The target is a bacterial protein containing a DUF3024 domain, and the binder is a nanobody (VHH).

Target sequence: MTDRSTPFCGAGLFMGQRDRILEGLETLCQAHDVVVEKRGRGYSLLSRRTGAPVARLRPTDDPEKVQVLWWNGERWKDPGPFGRLTMPVDQAVEYIASEPAFWIHV

Starting nanobody: QLQLVESGGGLVQAGGSMRLSCAASGSIAGAMMGWHRQAPGKQRELVAAIVARVTIYDDSVKGRFTISRDNTKNTVYLQMNSLKVEDTAVYYCARKENIYAEQDYWGQGTQVTVSS

In silico complex, binder last:
């Protein structure tokens, strides 16, 4: 697998493989003008119009939970004093959709 | 200027319960809220946080402590059950407006002392 795949928006599959994180991201792709880029162990959500970063989801030891990262202008970051932000995939999708801070670069 | 005021601390016997409150002078809706603690000679550590609808707990308090918020009262709570001597610390309320905010807000702290 390359370091980066072509950005896409699909029905929870990547190269024919089922992926729990991709299933969750499908809603954002359908409701917003965004695409998903597979990178390393996780997925980056980008504006389709501008390529601007929106959010990144990384897998955790729990297949139903993800680590949520935001773009600070230079790199993907965890929230400051609150440590590593992990949550169920469906809650991560709702959080990203509703939190204006993820969309400030779009 | 936003202020956070903790209350509810004090002396409690091991095995007991206590509820801390953190009253904010402005809206906490949409903000990241949490509790940290600092025991004598130790660094401040995260105890619990609430981000959107997700709660986060340090392993040492999981199952015993519960964080909650009431946005209509601009207040965050920490319910502490089955208290241990090791929970003795100054407890601080923390607020971050969003993940991009440059400033964190902290209360003055409230002492919790657990006696055996």
């Amino acid at each position: 697998m390359t370091d980066r795949s072509t950005p896409f928006c699909g029905a929870g599959l990547f190269m024919g493989q089922r992926d729990r994180i991709l299933e969750g991201l499908e809603t954002l792709c359908q409701a917003h003008d965004v695409v998903v880029e597979k990178r390393g162990r996780g997925y980056s959500l980008l504006s389709r119009r501008t390529g601007a970063p929106v959010a990144r989801l990384r897998p955790t030891d729990d297949p139903e939970k993800v680590q949520v990262l935001w773009w600070n202008g230079e790199r993907w970051k965890d929230p400051g004093p609150f440590g590593r932000l992990t949550m169920p995939v469906d809650q991560a999708v709702e959080y990203i959709a509703s939190e204006p801070a993820f969309w400030i670069h779009v | 200027q936003l202020q956070l005021v903790e209350s509810g601390g004090g002396l409690v016997q091991a095995g007991g319960s206590m509820r801390l409150s953190c009253a904010a002078s402005g809206s906490i809706a949409g903000a990241m809220m949490g509790w940290h603690r600092q025991a004598p000679g130790k660094q401040r550590e995260l105890v619990a946080a609430i981000v959107a609808r997700v709660t986060i707990y340090d392993d040492s308090v999981k199952g015993r402590f519960t964080i909650s918020r009431d946005n209509t009262k601009n207040t965050v709570y920490l319910q502490m059950n089955s208290l241990k001597v090791e929970d003795t610390a100054v407890y601080y309320c923390a607020r971050k407006e969003n993940i991009y905010a440059e400033q964190d807000y902290w209360g003055q702290g409230t002492q919790v002392t657990v006696s055996s």

The target's site is largely aromatic and nonpolar. It includes loop residues W70, W71, P79 to F82, R84, E99 and I104, a strand from L85 to M87, and helical residues Q91, E94, Y95, A101 and F102. Numbering runs sequentially along each chain and follows no antibody scheme.

Every structure and outcome here reflects a computed view of the interface, not a laboratory measurement. Each design is made from the incumbent, the best design so far, and compared with it. Changes, always in the binder, carry forward only when a design becomes the incumbent.

## Design 1

Does the G30K and N98V variant weaken or strengthen association with the target?

Prediction: It weakens it. Beforehand, G30 in CDR1 grazes target E99, and N98 in CDR3 rests against target A101. The variant cannot be placed reliably on the target, and neither change can be singled out.

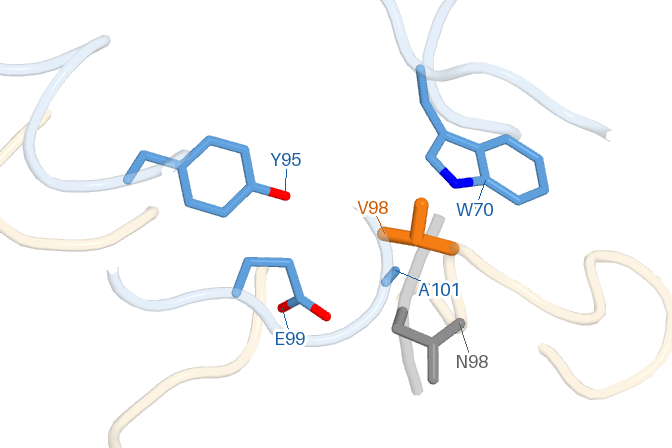
N98V is shown near target W70, Y95, E99 and A101, with the old side chain gray, the new one orange and the target's residues blue. Each close-up shows one of several predicted models, with close polar atoms joined by dashes; some don't hold up in repeat predictions, and the text doesn't count them.

## Design 2

Is A52Y worth making?

Prediction: Not for binding, where little difference is expected. A52 in CDR2 lies against target Y95. Tyrosine keeps that contact and also touches and hydrogen-bonds to target E94, yet these additions bring no evident benefit.

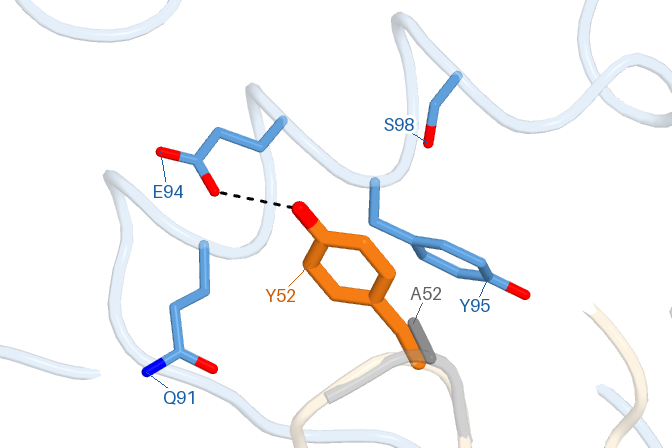
A52Y is shown with target Q91, E94, Y95 and S98.

## Design 3

What do A52G and A101S do to complex formation?

Prediction: Complex formation is disfavoured. Glycine removes the methyl group at the position facing target Y95, while the binder's A101 has no stable contact to lose. No dependable structure emerges, so the cause stays open.

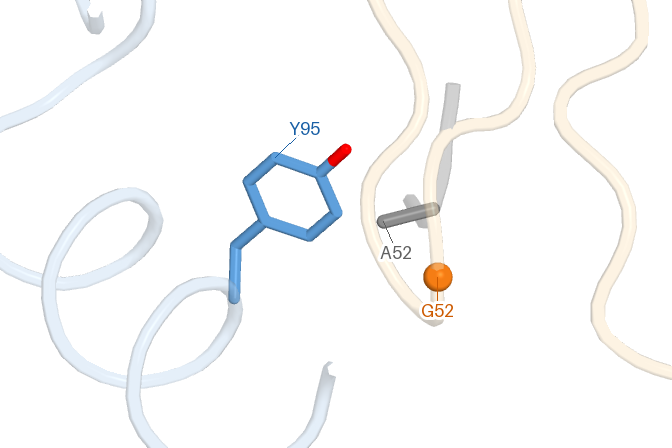
A52G is shown beside target Y95.

## Design 4

Will the G34H variant bind the target better or worse?

Prediction: Worse. G34 in CDR1 just reaches target F82. The histidine variant's placement is uncertain, but a ring may need more room than this spot offers.

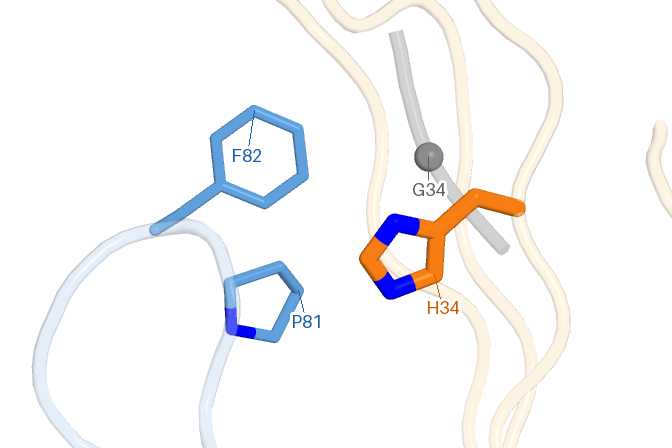
G34H is shown with target P81 and F82.

## Design 5

Is binding up, down or flat after N98S?

Prediction: Down. N98 contacts target A101, and with serine the complex has no trustworthy arrangement. Together with the earlier design containing N98V, this suggests that asparagine's shape or polarity helps support CDR3.

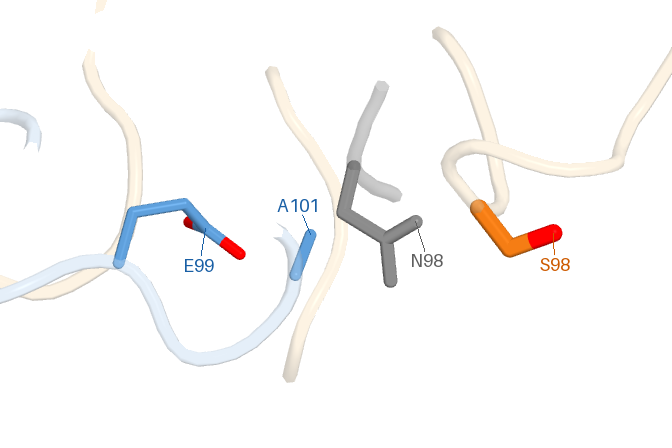
N98S is shown with target E99 and A101.

## Design 6

Is Y100R a gain-of-affinity change?

Prediction: Yes, modelled affinity improves, and this design becomes the incumbent. Y100 in CDR3 lies against target W70, W71, A101 and I104, and hydrogen-bonds to the backbones of W71 and A101. Arginine keeps all of this except the packing against W71. The contacts alone do not explain the gain, though a long, flexible side chain tipped with hydrogen-bond donors may fit here more easily.

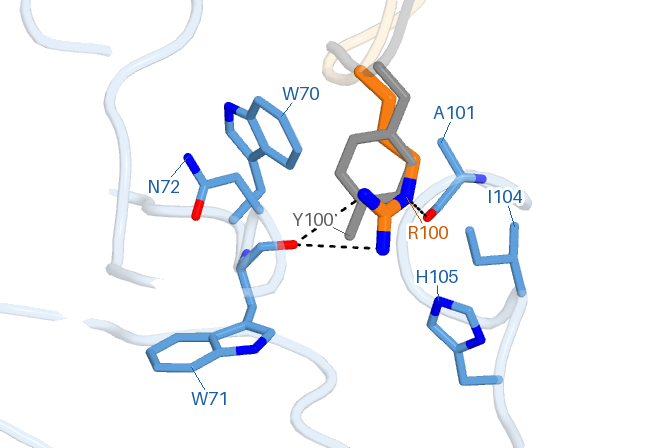
Y100R is shown with target W70, W71, A101 and I104.

## Design 7

Do R95F and K96W together weaken or strengthen the association?

Prediction: They weaken it. In CDR3, position 95 loses its slight touch on target F82, and position 96 moves from target P79 and F82 to P79, G80 and P81. Binder I99 gains contact with target A101, but R100 loses its hydrogen bond to that residue's backbone. The added bulk may disturb the loop.

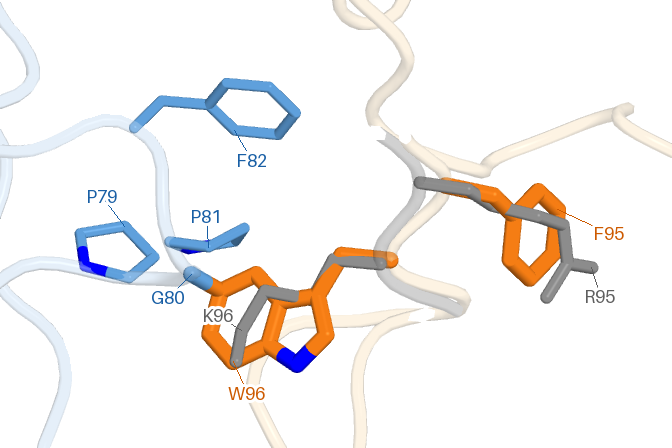
K96W and R95F are shown with target P79, G80, P81 and F82.

## Design 8

Is D104A worth making?

Prediction: Probably, yes. A gain in binding is expected, and D104A joins Y100R in the incumbent. D104 in CDR3 presses against target P81, which alanine only brushes. Binder H36 also loses contact with target F82, and R100 its hydrogen bond to the target's A101 backbone. Lost contacts do not explain a gain, but removing a charge beside a nonpolar proline may lower the cost of shedding water.

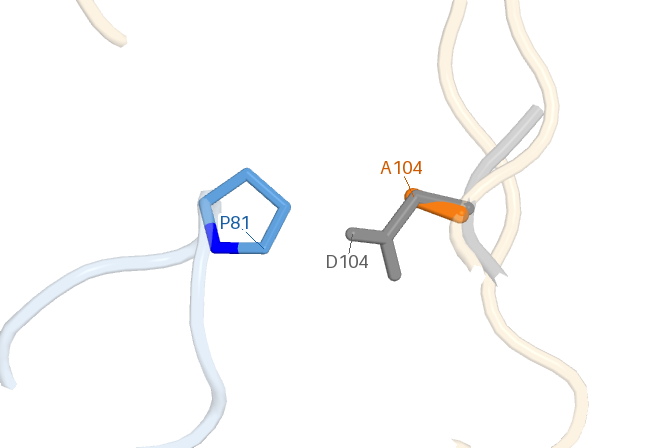
D104A is shown beside target P81.

## Design 9

How do M32V and I99M affect complex formation?

Prediction: It is strongly disfavoured. M32 in CDR1 sits against target P79 and F82. I99 in CDR3 meets target W70 and F102, and its backbone hydrogen-bonds to W70. Both nonpolar patches are altered at once, and no reliable structure shows which matters more.

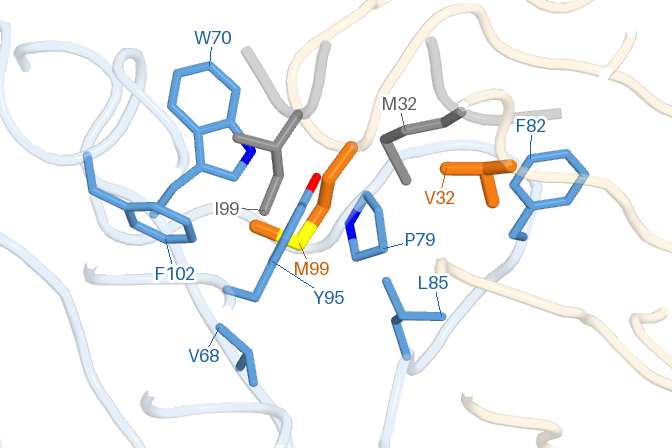
I99M and M32V are shown with target W70, P79, F82 and F102.

## Design 10

Will the variant with I99L and R100A bind better or worse?

Prediction: Worse. Leucine keeps target W70 and F102 and adds Y95, E99 and A101, but lacks the backbone hydrogen bond to W70. Alanine at 100 retains only target W70, giving up A101, I104 and the bond to W71. Binder N98 also leaves target A101. Losing arginine's reach is a plausible cause, though the changes are not separated.

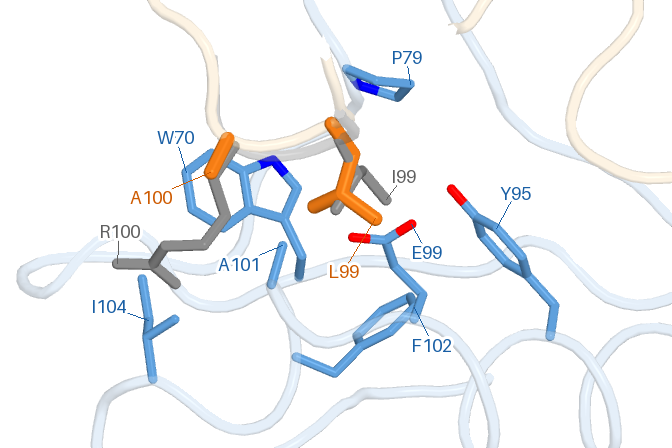
I99L and R100A are shown with target W70, Y95, A101, F102 and I104.

## Design 11

Is binding up, down or flat after R53I and R100K?

Prediction: Down. R53 in CDR2 forms a salt bridge with target E94, which isoleucine can only lean on. Lysine at 100 stays positive but loses target I104, and hydrogen-bonds to the backbone of target A101 instead of W71. Either change could be responsible.

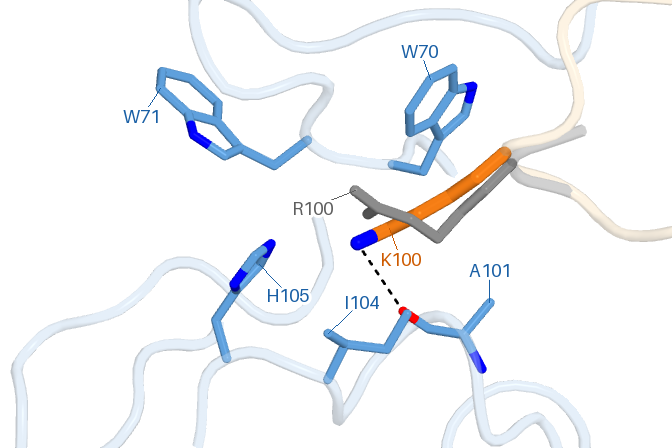
R100K is shown with target W70, W71, A101 and I104.

## Design 12

Is G34Q a gain-of-affinity change?

Prediction: No, modelled affinity falls sharply. Glutamine makes fuller contact with target F82 than glycine does, and CDR3 gains contacts too. However, binder H36 loses its hydrogen bond to the target's P81 backbone, M32 leaves target P79, and A52 leaves target Y95. A side chain here may wedge its neighbours out of place.

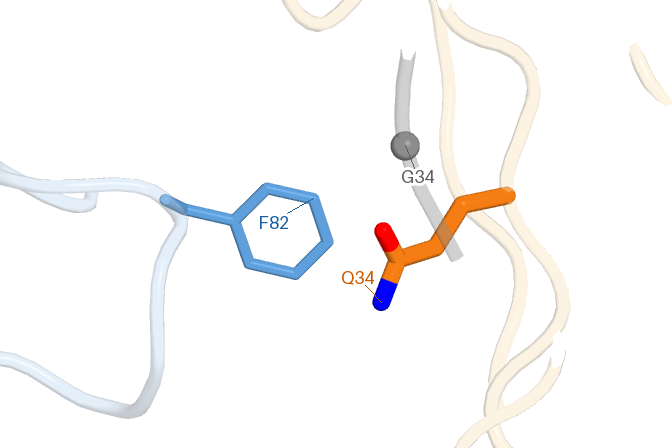
G34Q is shown beside target F82.

## Design 13

Does R100L weaken or strengthen the association?

Prediction: It weakens it greatly. Leucine keeps target W70 and A101 and adds F102, but loses I104 and the hydrogen bond to the W71 backbone. Next door, binder I99 loses its bond to target W70, and N98 its contact with target A101. Nonpolar packing alone seems a poor substitute for arginine's length and polar tip.

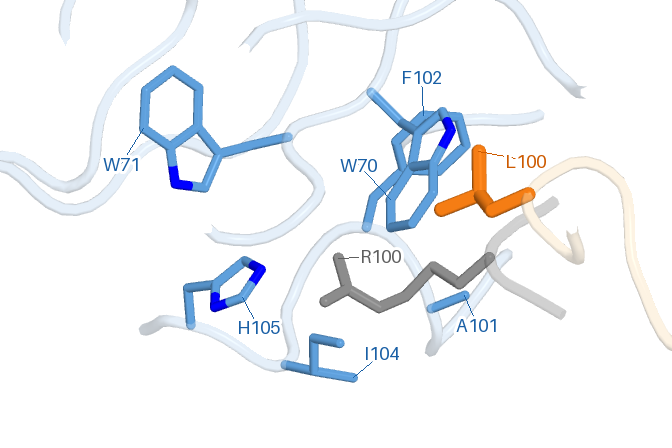
R100L is shown with target W70, W71, A101, F102 and I104.

## Design 14

Is Y57A worth making?

Prediction: Not for binding, which is expected to stay about level. Neither tyrosine nor alanine at this CDR2 position holds a lasting contact with the target, which probably explains the tolerance.

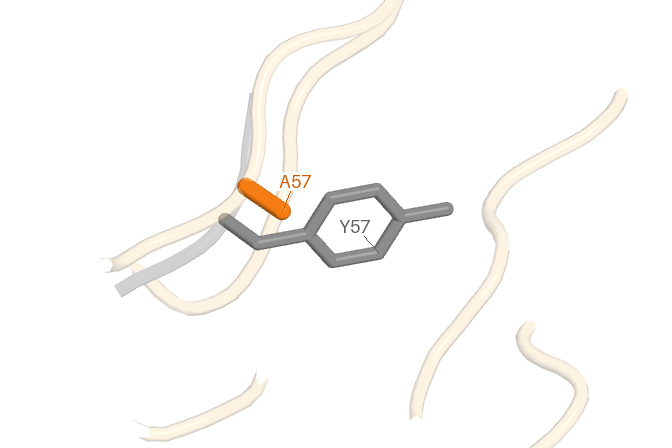
Y57A is shown with no target residue close enough to draw.

## Design 15

What does K96W alone do to complex formation?

Prediction: Complex formation is strongly disfavoured. In the incumbent, K96 lies along target P81 and F82 and hydrogen-bonds to the P79 backbone. The variant finds no convincing placement. As with the earlier pair containing K96W, a broad, rigid ring may fit poorly where slender lysine does.

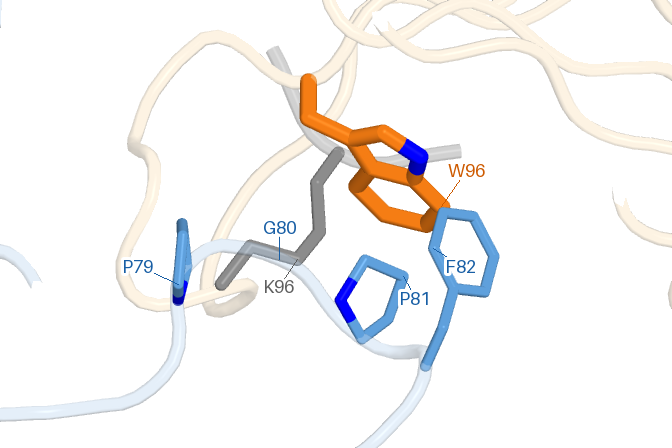
K96W is shown with target P79, G80, P81 and F82.

## Design 16

Will the variant with G34R and R100K bind better or worse?

Prediction: Much worse. The changes put a long, charged side chain near target F82 and replace the arginine that meets target W70, W71, A101 and I104. The resulting structure is too uncertain to read. Crowding at 34 would fit the histidine and glutamine results, but R100K may contribute.

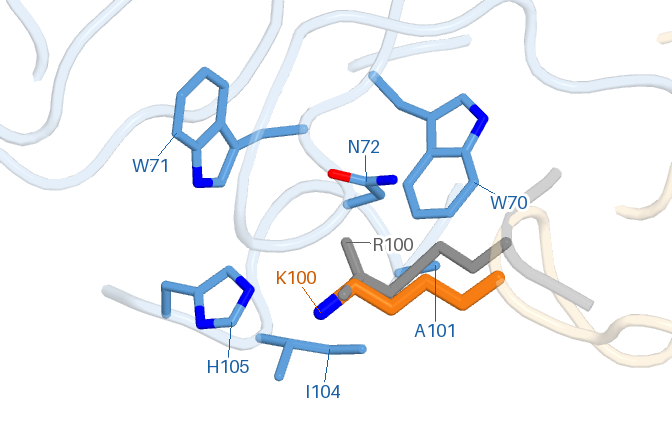
R100K is shown near target W70, W71, N72, A101 and I104.

## Design 17

Is binding up, down or flat after I56Q and I99F?

Prediction: Far up, and both changes enter the incumbent. I56 in CDR2 only skims target L85 and T86, whereas glutamine rests on target F82 and hydrogen-bonds to the R84 backbone. Phenylalanine at 99 gives up the backbone bond to target W70, but keeps the packing on W70 and F102 and adds P79 and A101. An aromatic ring plausibly suits these ring-rich surroundings.

The nanobody also shifts. Its L46 and A49 reach target P81, and R53 reaches target Q91, while M32 leaves target P79 and F82 and H36 loses its bond to P81. Neither change can be credited alone.

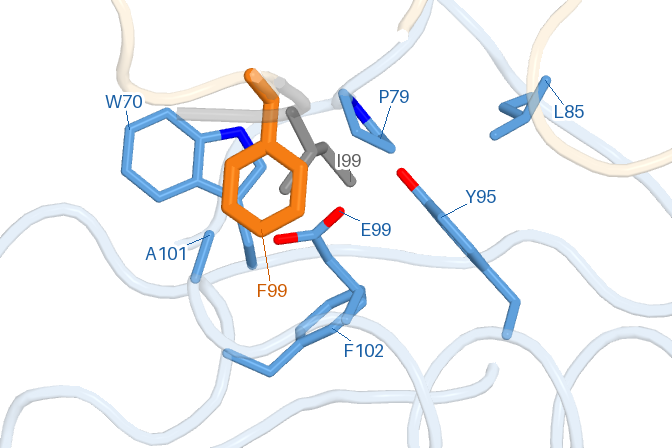
I99F is shown with target W70, P79, A101 and F102.

## Design 18

Is Y57A a gain-of-affinity change in this new incumbent?

Prediction: No, modelled affinity is about the same. Y57 now lightly touches target F82, and so does alanine, so the ring again appears dispensable.

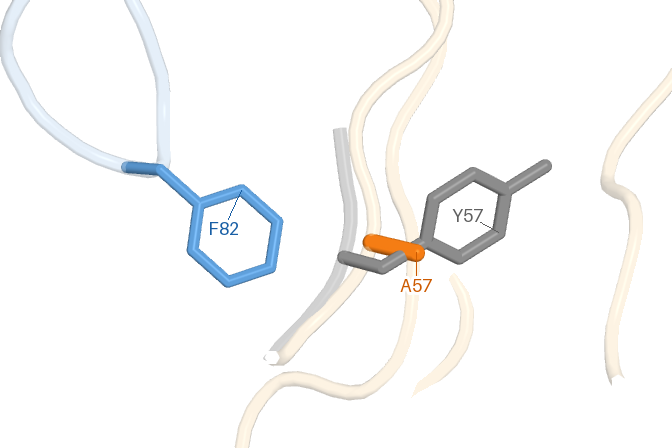
Y57A is shown beside target F82.

## Design 19

Does F99P weaken or strengthen the association?

Prediction: It weakens it greatly. Proline keeps target W70 and F102 and restores the backbone hydrogen bond to W70, but trades target P79 and A101 for Y95 and E99. Binder M32 returns to target P79 and F82, while L46 and A49 leave target P81 and A52 leaves target Y95. This partial reversal suggests that phenylalanine helps hold the shifted arrangement, though proline's constrained backbone may also matter.

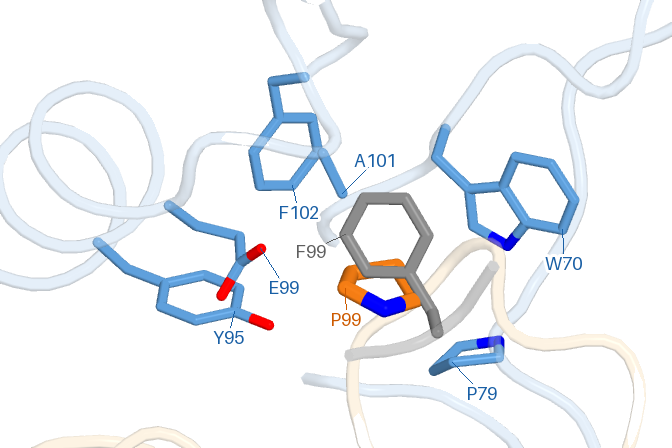
F99P is shown with target W70, P79, Y95, E99, A101 and F102.

## What does this target want from a binder?

The best design overall is design 17, which carries I56Q, I99F, Y100R and D104A. It is predicted to bind far better than the starting nanobody, with a confidently modelled interface.

Final sequence: QLQLVESGGGLVQAGGSMRLSCAASGSIAGAMMGWHRQAPGKQRELVAAIVARVTQYDDSVKGRFTISRDNTKNTVYLQMNSLKVEDTAVYYCARKENFRAEQAYWGQGTQVTVSS

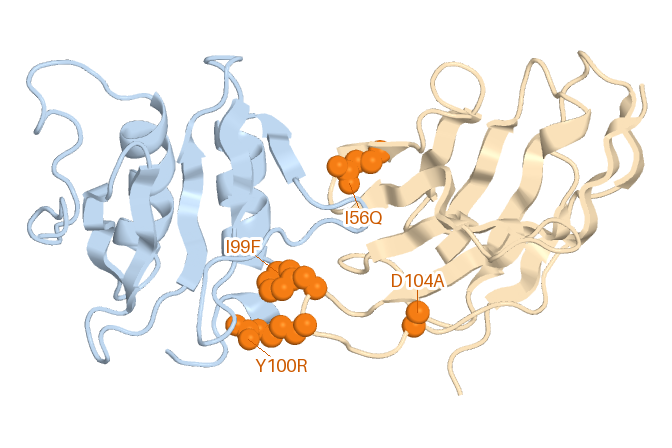
The whole final complex is shown with the target pale blue, the binder pale orange and the side chains that differ from the start as orange spheres.

In CDR3, the predictions favour an aromatic ring at 99 against target W70, P79, A101 and F102. Beside it they favour asparagine at 98 and arginine at 100, which reaches target I104 and bonds to the backbones of target W71 and A101. At binder position 104, small, neutral alanine is preferred to aspartate.

Elsewhere, the favoured design covers target P81, F82, L85, M87 and Y95 with the nonpolar binder residues M32, L46, A49, V51, A52 and V54. Binder R53 pairs with target E94, and Q56, tested only alongside F99, bonds to the target's R84 backbone.

The predictions argue against bulk in place of G34, tryptophan at 96, proline at 99 and leucine at 100. They are indifferent to A52Y and Y57A, and they do not reward an added contact for its own sake, especially where neighbouring residues lose theirs.